Designing an antibody Fv against a RelE/ParE family toxin

A mostly helical surface that mixes small alanines, larger hydrophobic side chains and charges of both signs poses a chemical problem: a binder must cover the nonpolar patches without stranding the polar groups between them. Here that surface belongs to a bacterial RelE/ParE family toxin from a type II toxin-antitoxin system. All structures below are computed, so every binding effect is a prediction rather than a measurement.

Target sequence: MKLVIVPPALAELQDAADHYALQGGIKLGADFVAEFERVANLLLTIPQLGSPAHGARRYFMSKFPYCVIYQVIPDEVRILAVAHQRRRPGYWRGRNTKI

Starting Fv: VH: DVQLQESGPSLVKPSQTLSLTCSVTGDSSTINWWSWIRKFPGNRLEYMGFVLSSGTTLYNPSLKSRISITRDTSKNQYYLDLNSVTTEDTATYYCANWLLPYWGQGTLVTVSA VL: DIVLTQSPATLSVTPGNSVSLSCRASQSIGKRLHWYQQKSHESPRLLIKYATTRFSGIPSRFSGSGSGTDFTLSINSVETEDFGMYFCQQFNSDYATFGGGTKLEIK

This is the structural model for those sequences.
């Protein structure tokens, strides 16, 4: 099982990490990245853990107001968004990869 | 599969500006958080500064505004400028990405008259 | 300032024996500590992140433990390629700082 982060989701991850680093220094930025990594590894182990959301699955991060939007395909967990909870639900529709 | 390489002069005179380049090649799927670290002749490591994905910098306060870290995203290059150097700035200089298991190979810079 | 004190400064060991390297922080840093190895003429490489998590590809003979102020890097059955410098790094402040290092050398 491999992890793939689509380019728009990687940009969201980078922007969120930057936000926390500016807010609370390298400590808080690093904590955000570590929490994302924890969630990503959890989803690789238990891909069905998140709940259905607009044609994909959603899992909330426990320490930050973000959720991870992802799709499970054969041998892959695909991260479609790293979304702040205030974003419109489903704004990431269209990031699903066909074949 | 990101690769890092430092480049720049190996000898700098006191009072001049030390300028180094970090060139990044390979897959850029990592978070763009880049740092400069130096190792003094006594094996002491010093974290110099950190540039965020936005280009905003976080500097070690001990470097007292002598330091500037900049980038050129079109060239995928990151730069270190250290002003008004003294012999105490002689060190091996490394660039690194936050998520990488290894740093660049390092470049020795000697500050000598 | 968060000061990291590594001890001992030098540790002599016969290959095959096990060792423990100490890193102490001047104040609590939780688990915000990484361990690096630097062999002669090489760049530092990450061994252990967040005090206890072995980085991908690092041999299982390396392990990290501790939280708060007292941290340990353990090497079970030291191999000849393990000799070199070991550094701890904290990031519980606005910037990172490093310990003074432990030199692991052949006895």
């Amino acid at each position: 099982m491999k992890l793939v982060i689509v380019p728009p989701a990687l940009a969201e991850l980078q922007d969120a990490a930057d936000h926390y680093a500016l807010q609370g220094g390298i400590k808080l930025g690093a904590d955000f990245v570590a929490e994302f990594e924890r969630v990503a590894n959890l989803l690789l182990t238990i891909p069905q853990l998140g709940s259905p959301a607009h044609g994909a699955r959603r899992y909330f991060m426990s320490k930050f107001p973000y959720c991870v939007i992802y799709q499970v395909i054969p041998d892959e967990v695909r991260i479609l968004a790293v979304a702040h909870q205030r974003r419109r639900p489903g704004y990431w529709r269209g990031r699903n990869t066909k074949i | 599969d990101v690769q890092l390489q430092e480049s720049g002069p190996s000898l700098v005179k006191p009072s001049q500006t030390l300028s180094l380049t970090c060139s990044v090649t390979g897959d850029s799927s990592t978070i763009n958080w880049w740092s400069w670290i130096r190792k003094f002749p006594g094996n002491r490591l010093e974290y110099m500064g950190f540039v965020l994905s936005s280009g905003t910098t976080l500097y070690n306060p001990s470097l007292k505004s002598r330091i500037s870290i900049t980038r050129d995203t079109s060239k995928n290059q990151y730069y270190l400028d250290l002003n008004s150097v003294t012999t105490e700035d002689t060190a091996t200089y490394y660039c690194a990405n936050w998520l990488l298991p290894y740093w660049g190979q390092g470049t020795l810079v000697t500050v000598s008259a | 300032d968060i000061v990291l004190t590594q001890s001992p400064a030098t540790l002599s060991v016969t290959p095959g024996n096990s060792v423990s390297l100490s890193c102490r922080a001047s104040q609590s840093i939780g688990k915000r500590l990484h361990w690096y190895q630097q062999k002669s003429h090489e760049s530092p490489r990450l061994l252990i992140k967040y005090a206890t998590t072995r980085f991908s590809g690092i041999p299982s003979r390396f392990s990290g433990s501790g939280s708060g102020t007292d941290f340990t890097l353990s090497i079970n059955s030291v191999e000849t390629e393990d000799f070199g410098m070991y550094f701890c790094q904290q990031f519980n402040s606005d910037y990172a700082t490093f310990g003074g290092g432990t030199k692991l050398e052949i006895k």

Numbering runs sequentially along each chain, not by an antibody scheme. At the start, heavy-chain CDR-H1 and CDR-H2 face the target's Leu13 to Leu22, while CDR-H3 and the light chain meet its Ile26 to Glu37. Each trial mutates the current lead, the best design so far, and is compared with it.

Trial 1. The light-chain p.Arg32His variant, altered in CDR-L1, is predicted to engage the target more strongly than the starting design. Arginine forms a salt bridge with target Asp31 but brings its positive charge close to target Lys27. Histidine packs against both and hydrogen-bonds to the aspartate. Being mostly uncharged, it probably keeps a polar partnership while shedding the repulsion. This becomes the current lead.

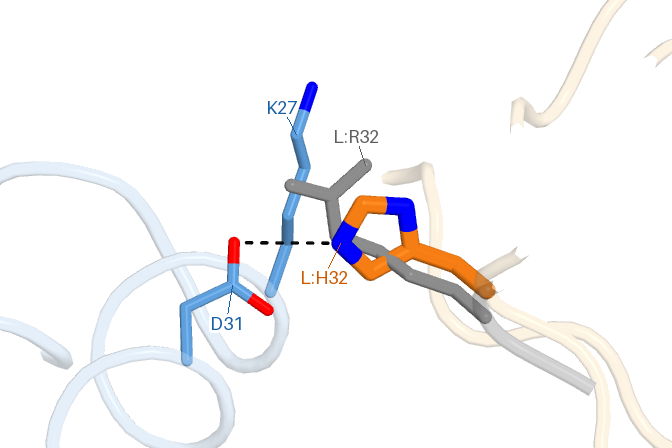
Light-chain p.Arg32His beside target Lys27 and Asp31, with the old side chain gray, the new one orange and target residues blue, as in all close-ups. Only one of the repeated predictions is pictured each time, with dashes for its possible hydrogen bonds; the text follows the consensus of the predictions, so the two can differ.

Trial 2. Predicted binding after heavy-chain p.Ile31Leu (CDR-H1) and light-chain p.Asp94Pro (CDR-L3) is worse than that of the current lead. Leucine covers target Leu13, Gln14 and Val33 just as isoleucine does. Aspartate only grazes target Ile26, and proline grazes that residue and target Gly25. These contacts do not explain the loss, and neither mutation can be blamed alone. Both are dropped.

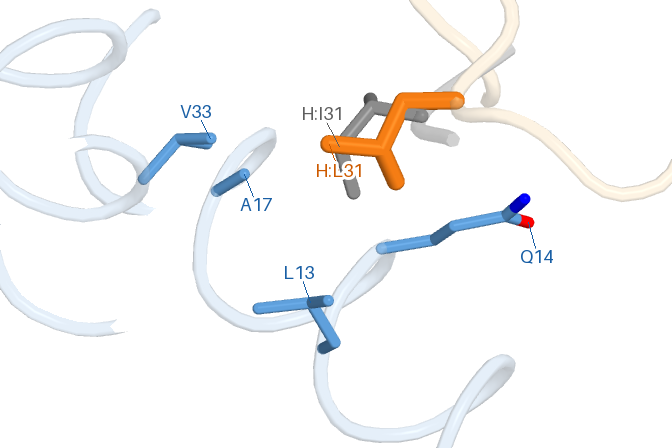
Heavy-chain p.Ile31Leu with target Leu13, Gln14, Ala17 and Val33.

Trial 3. Think of heavy-chain p.Ser54Asn with p.Leu58Tyr, both in CDR-H2, as a predicted upgrade to binding. Asparagine keeps serine's backbone hydrogen bond to target Asp18 and trades the side-chain bond for packing. Leucine only brushes target Ala21 and Leu22, whereas the longer tyrosine hydrogen-bonds to the Ala21 backbone and rests against target Ile26. Heavy-chain Asn32 also gains hydrogen bonds to target Gln14. The credit cannot be divided, and both mutations are carried forward.

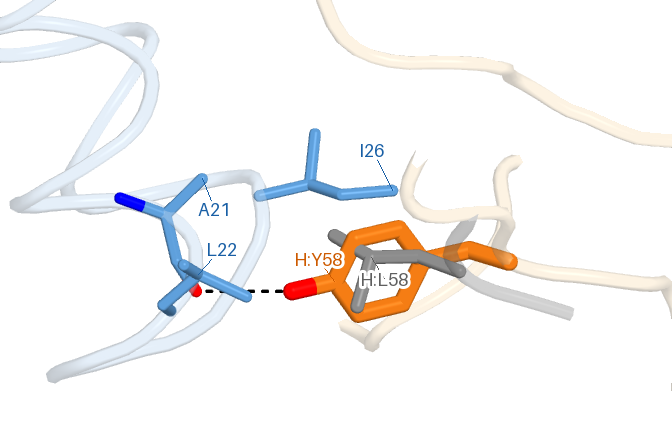
Heavy-chain p.Leu58Tyr with target Ala21, Leu22 and Ile26.

Trial 4. Light-chain p.His32Lys is predicted to be highly detrimental to binding. Lysine restores a salt bridge to target Asp31 but gives up histidine's packing against target Lys27, and light-chain Tyr50 loses its hydrogen bond to the backbone of target Ala30. Both cationic residues tried here trail histidine, suggesting that a salt bridge does not repay placing positive charge near the target's lysine. Histidine stays.

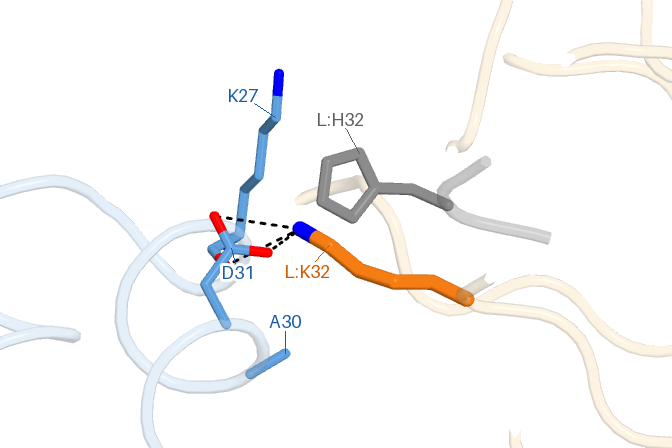
Light-chain p.His32Lys with target Lys27, Ala30 and Asp31.

Trial 5. The variant carrying heavy-chain p.Asn32Glu (CDR-H1) and light-chain p.Asp94Ser is expected to engage the target less strongly than the current lead. Asparagine hydrogen-bonds to target Gln14, which glutamate scarcely reaches. Serine, like the aspartate it replaces, makes only glancing contact near target Ile26. The lost hydrogen bonds are a plausible cause, though the pairing leaves this unproven. Neither mutation is kept.

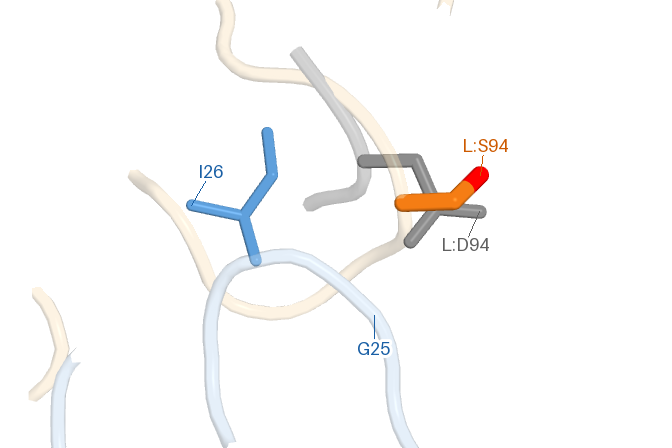
Light-chain p.Asp94Ser with target Gly25 and Ile26.

Trial 6. Modelled binding after heavy-chain p.Tyr58Ser and light-chain p.Lys49Gly is far worse than that of the current lead. The tyrosine contacts target Ala21 and Ile26, and the framework lysine forms a salt bridge with target Glu37. No reliable bound arrangement emerges for the variant, so its contacts cannot be read. Shortening both side chains may remove two supports at once. The pair is discarded.

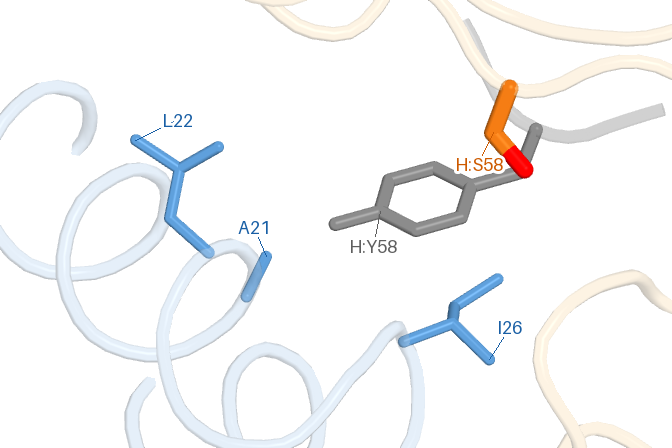
Heavy-chain p.Tyr58Ser with target Ala21, Leu22 and Ile26.

Trial 7. Think of heavy-chain p.Leu52Phe, in CDR-H2, as a large downgrade to predicted binding. Phenylalanine touches the same target residues as leucine: Asp18, Ala21 and Leu22. However, heavy-chain Asn32 loses its hydrogen bonds to target Gln14, and heavy-chain Asn54 its packing against target Asp18. The bulkier ring may push neighboring residues out of register. Leucine is retained.

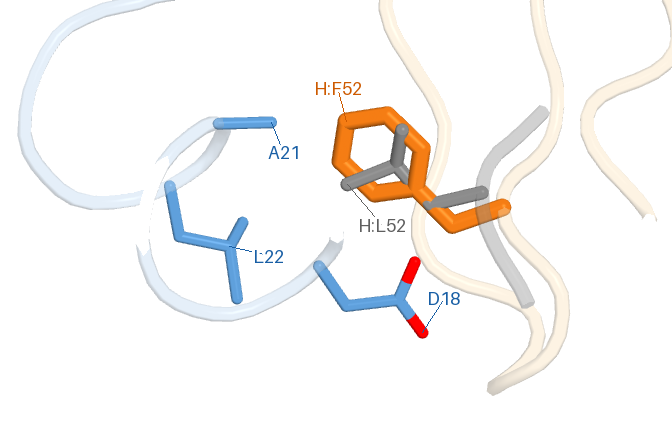
Heavy-chain p.Leu52Phe with target Asp18, Ala21 and Leu22.

Trial 8. Light-chain p.Phe91Leu, in CDR-L3, is likely to be very detrimental to binding. Phenylalanine lies against target Ala30, while leucine leaves it and only skims target Lys27. Heavy-chain Asn32 again loses its bonds to target Gln14. An alanine leaves room for a broad ring to approach the helix, and leucine apparently cannot fill that space. The current lead is unchanged.

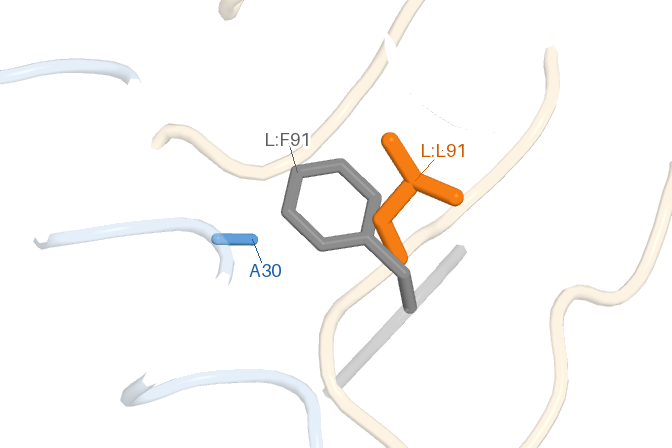
Light-chain p.Phe91Leu with target Ala30.

Trial 9. The heavy-chain p.Ile31Gly variant is predicted to engage the target much less strongly than the current lead. Isoleucine packs against target Leu13 and Gln14, but glycine hardly touches even the glutamine. Heavy-chain Asn32 and Ser53 also lose contacts with that glutamine. Removing the side chain probably uncovers a nonpolar patch and loosens the loop, so isoleucine stays.

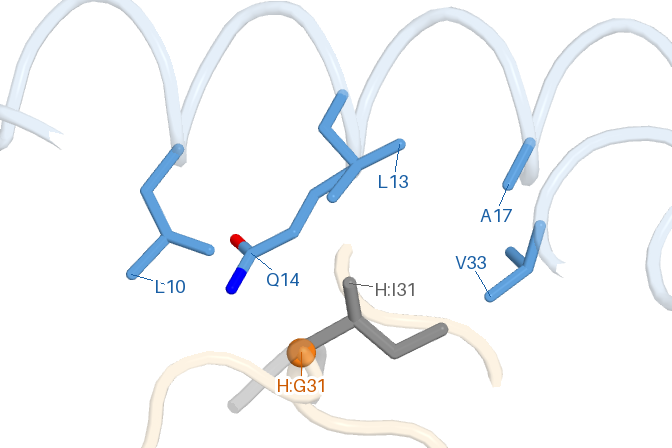
Heavy-chain p.Ile31Gly with target Leu13, Gln14 and Val33.

Trial 10. Computed binding after heavy-chain p.Asn32Tyr is worse than that of the current lead. Tyrosine packs against target Leu13 but forfeits asparagine's hydrogen bonds to target Gln14. Glutamate loses the same bonds in trial 5, so this position seems to suit a compact amide that can both donate and accept. Asparagine is kept.

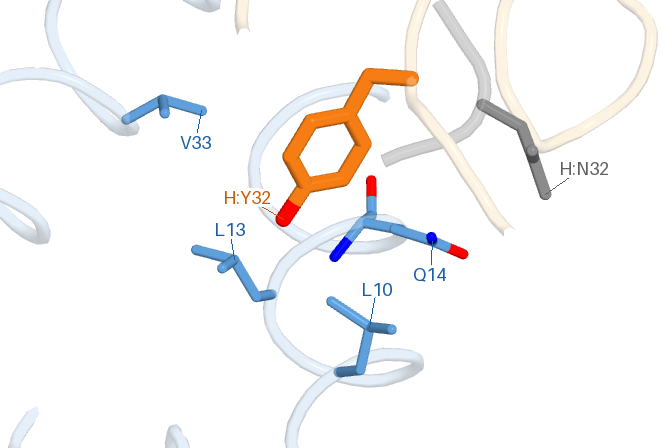
Heavy-chain p.Asn32Tyr with target Leu13 and Gln14.

Trial 11. Think of light-chain p.Phe91Glu as a predicted downgrade to binding. Glutamate keeps phenylalanine's contact with target Ala30 and adds target Ile26, but sets a charge against nonpolar surface, and heavy-chain Trp98 loses its own contact with the alanine. Leucine fares worse still, so hydrophobicity alone is not the requirement; covering the alanine probably matters. Phenylalanine remains.

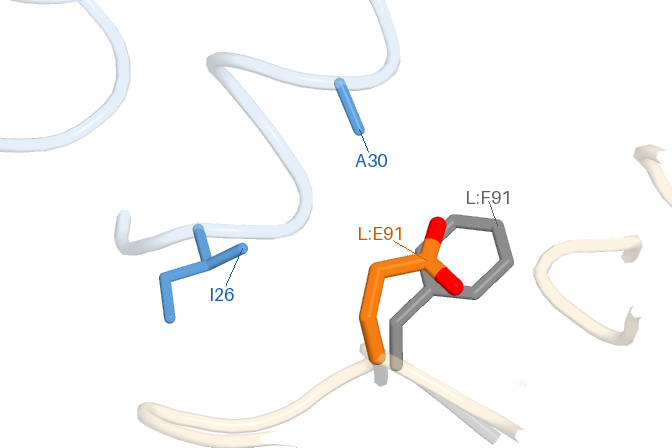
Light-chain p.Phe91Glu with target Ile26 and Ala30.

Trial 12. Heavy-chain p.Trp98Tyr, in CDR-H3, is likely to be beneficial for binding. In the current lead, tryptophan rests on target Ala30. Tyrosine instead meets target Ile26, and heavy-chain Leu99 takes over the alanine. The smaller ring may let the loop settle better, although CDR-H2 gives up some packing against target Ala21 and Leu22. The mutation is carried forward.

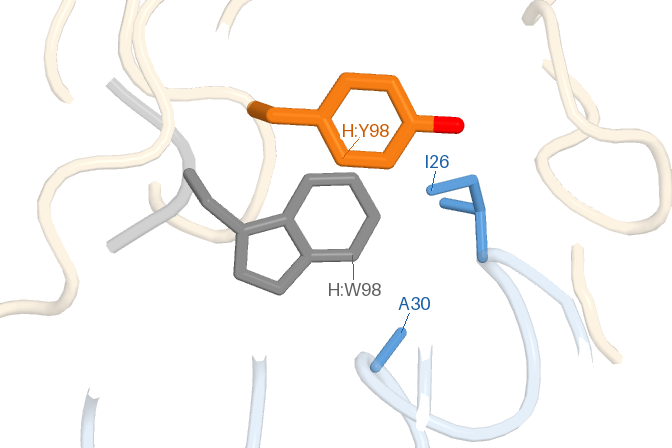
Heavy-chain p.Trp98Tyr with target Ile26 and Ala30.

Trial 13. The heavy-chain p.Tyr98Leu variant is expected to engage the target less strongly than the current lead. Leucine still touches target Ile26, as tyrosine does, but heavy-chain Tyr58 and light-chain Asp94 lose their hold on it. Tyrosine now outperforms both a larger and a smaller residue, suggesting that its size and shape help arrange the neighbors. It stays.

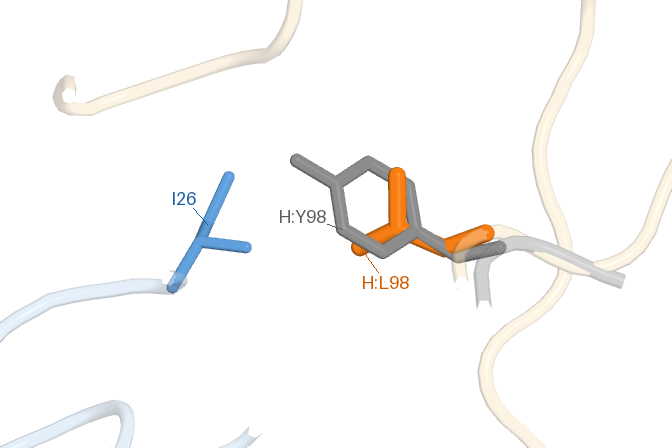
Heavy-chain p.Tyr98Leu with target Ile26.

Trial 14. Predicted binding after heavy-chain p.Trp33Phe, in CDR-H1, is far worse than that of the current lead. Tryptophan spans target Ala17, Ala21 and Gly29 and hydrogen-bonds to target Asp18. Phenylalanine packs against the alanines and aspartate but misses the glycine and has no NH to donate. Heavy-chain Asn54 also loses the aspartate, and gains elsewhere in CDR-H2 do not compensate. Both the indole's reach and its donor probably count, and tryptophan is retained.

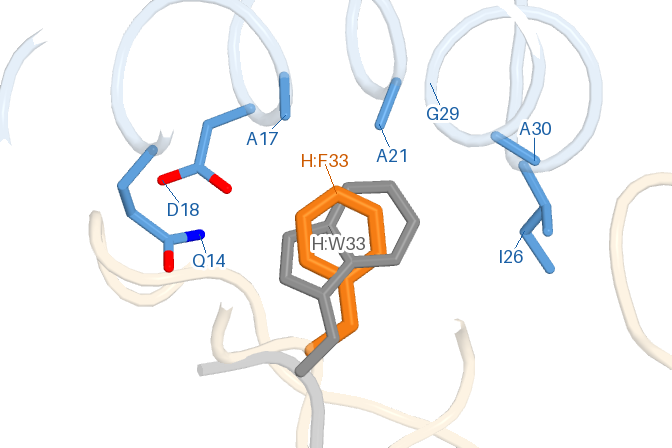
Heavy-chain p.Trp33Phe with target Ala17, Asp18, Ala21 and Gly29.

Trial 15. Think of heavy-chain p.Phe50Leu, in CDR-H2, as an upgrade to modelled binding. Either side chain packs against target Ile26, but with leucine, heavy-chain Trp33 reaches it too and heavy-chain Thr56 regains target Leu22. Less bulk here plausibly lets the surrounding residues close in. The mutation is kept.

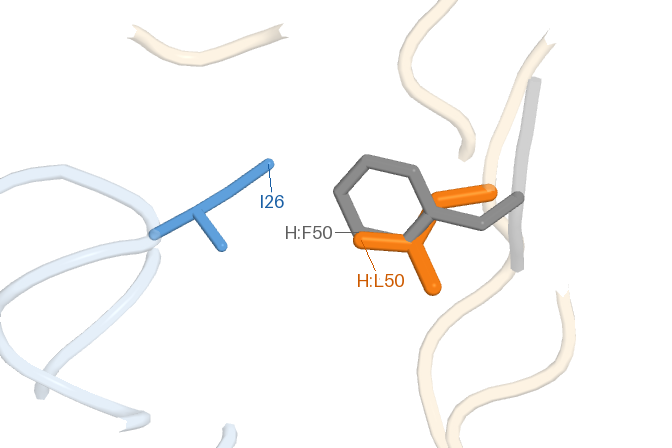
Heavy-chain p.Phe50Leu with target Ile26.

The best design overall carries heavy-chain p.Phe50Leu, p.Ser54Asn, p.Leu58Tyr and p.Trp98Tyr, plus light-chain p.Arg32His. Its interface is modelled with confidence, and it is predicted to bind far better than the starting Fv.

Final Fv: VH: DVQLQESGPSLVKPSQTLSLTCSVTGDSSTINWWSWIRKFPGNRLEYMGLVLSNGTTYYNPSLKSRISITRDTSKNQYYLDLNSVTTEDTATYYCANYLLPYWGQGTLVTVSA VL: DIVLTQSPATLSVTPGNSVSLSCRASQSIGKHLHWYQQKSHESPRLLIKYATTRFSGIPSRFSGSGSGTDFTLSINSVETEDFGMYFCQQFNSDYATFGGGTKLEIK

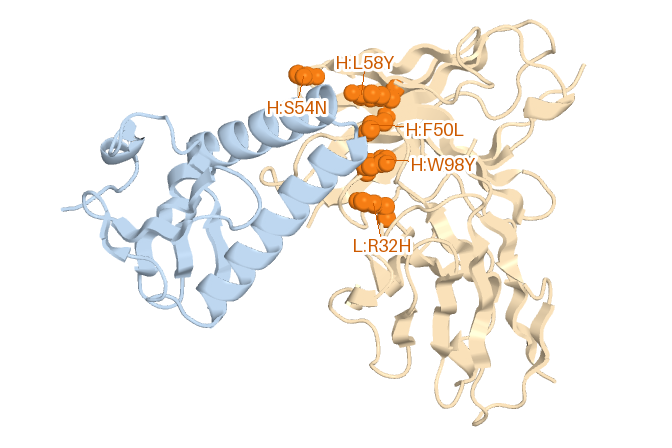
The final complex, with the target pale blue, the binder pale orange and side chains that differ from the start as orange spheres.

What does this target want? Around its Gln14 and Asp18, the predictions favor hydrogen-bond partners backed by close packing: heavy-chain Ile31, Asn32 and Trp33, supported by the CDR-H2 backbone. Around its Ile26, they favor a fitted cluster of heavy-chain Leu50, Tyr58 and Tyr98, although Tyr58 is never tested alone. Target Ala30 is best covered by the ring of light-chain Phe91, and target Lys27 and Asp31 by the mostly neutral light-chain His32. Light-chain Lys49 retains its salt bridge to target Glu37, though its separate worth is unknown.

The predictions argue against positive charge at light-chain position 32, extra bulk at heavy-chain positions 50, 52 and 98, and trading hydrogen bonds for packing at heavy-chain positions 32 and 33. They also disfavor stripping heavy-chain Ile31 of its side chain or removing the ring from heavy-chain Tyr98 or light-chain Phe91. Judge each side chain both by what it touches and by what it lets its neighbors touch.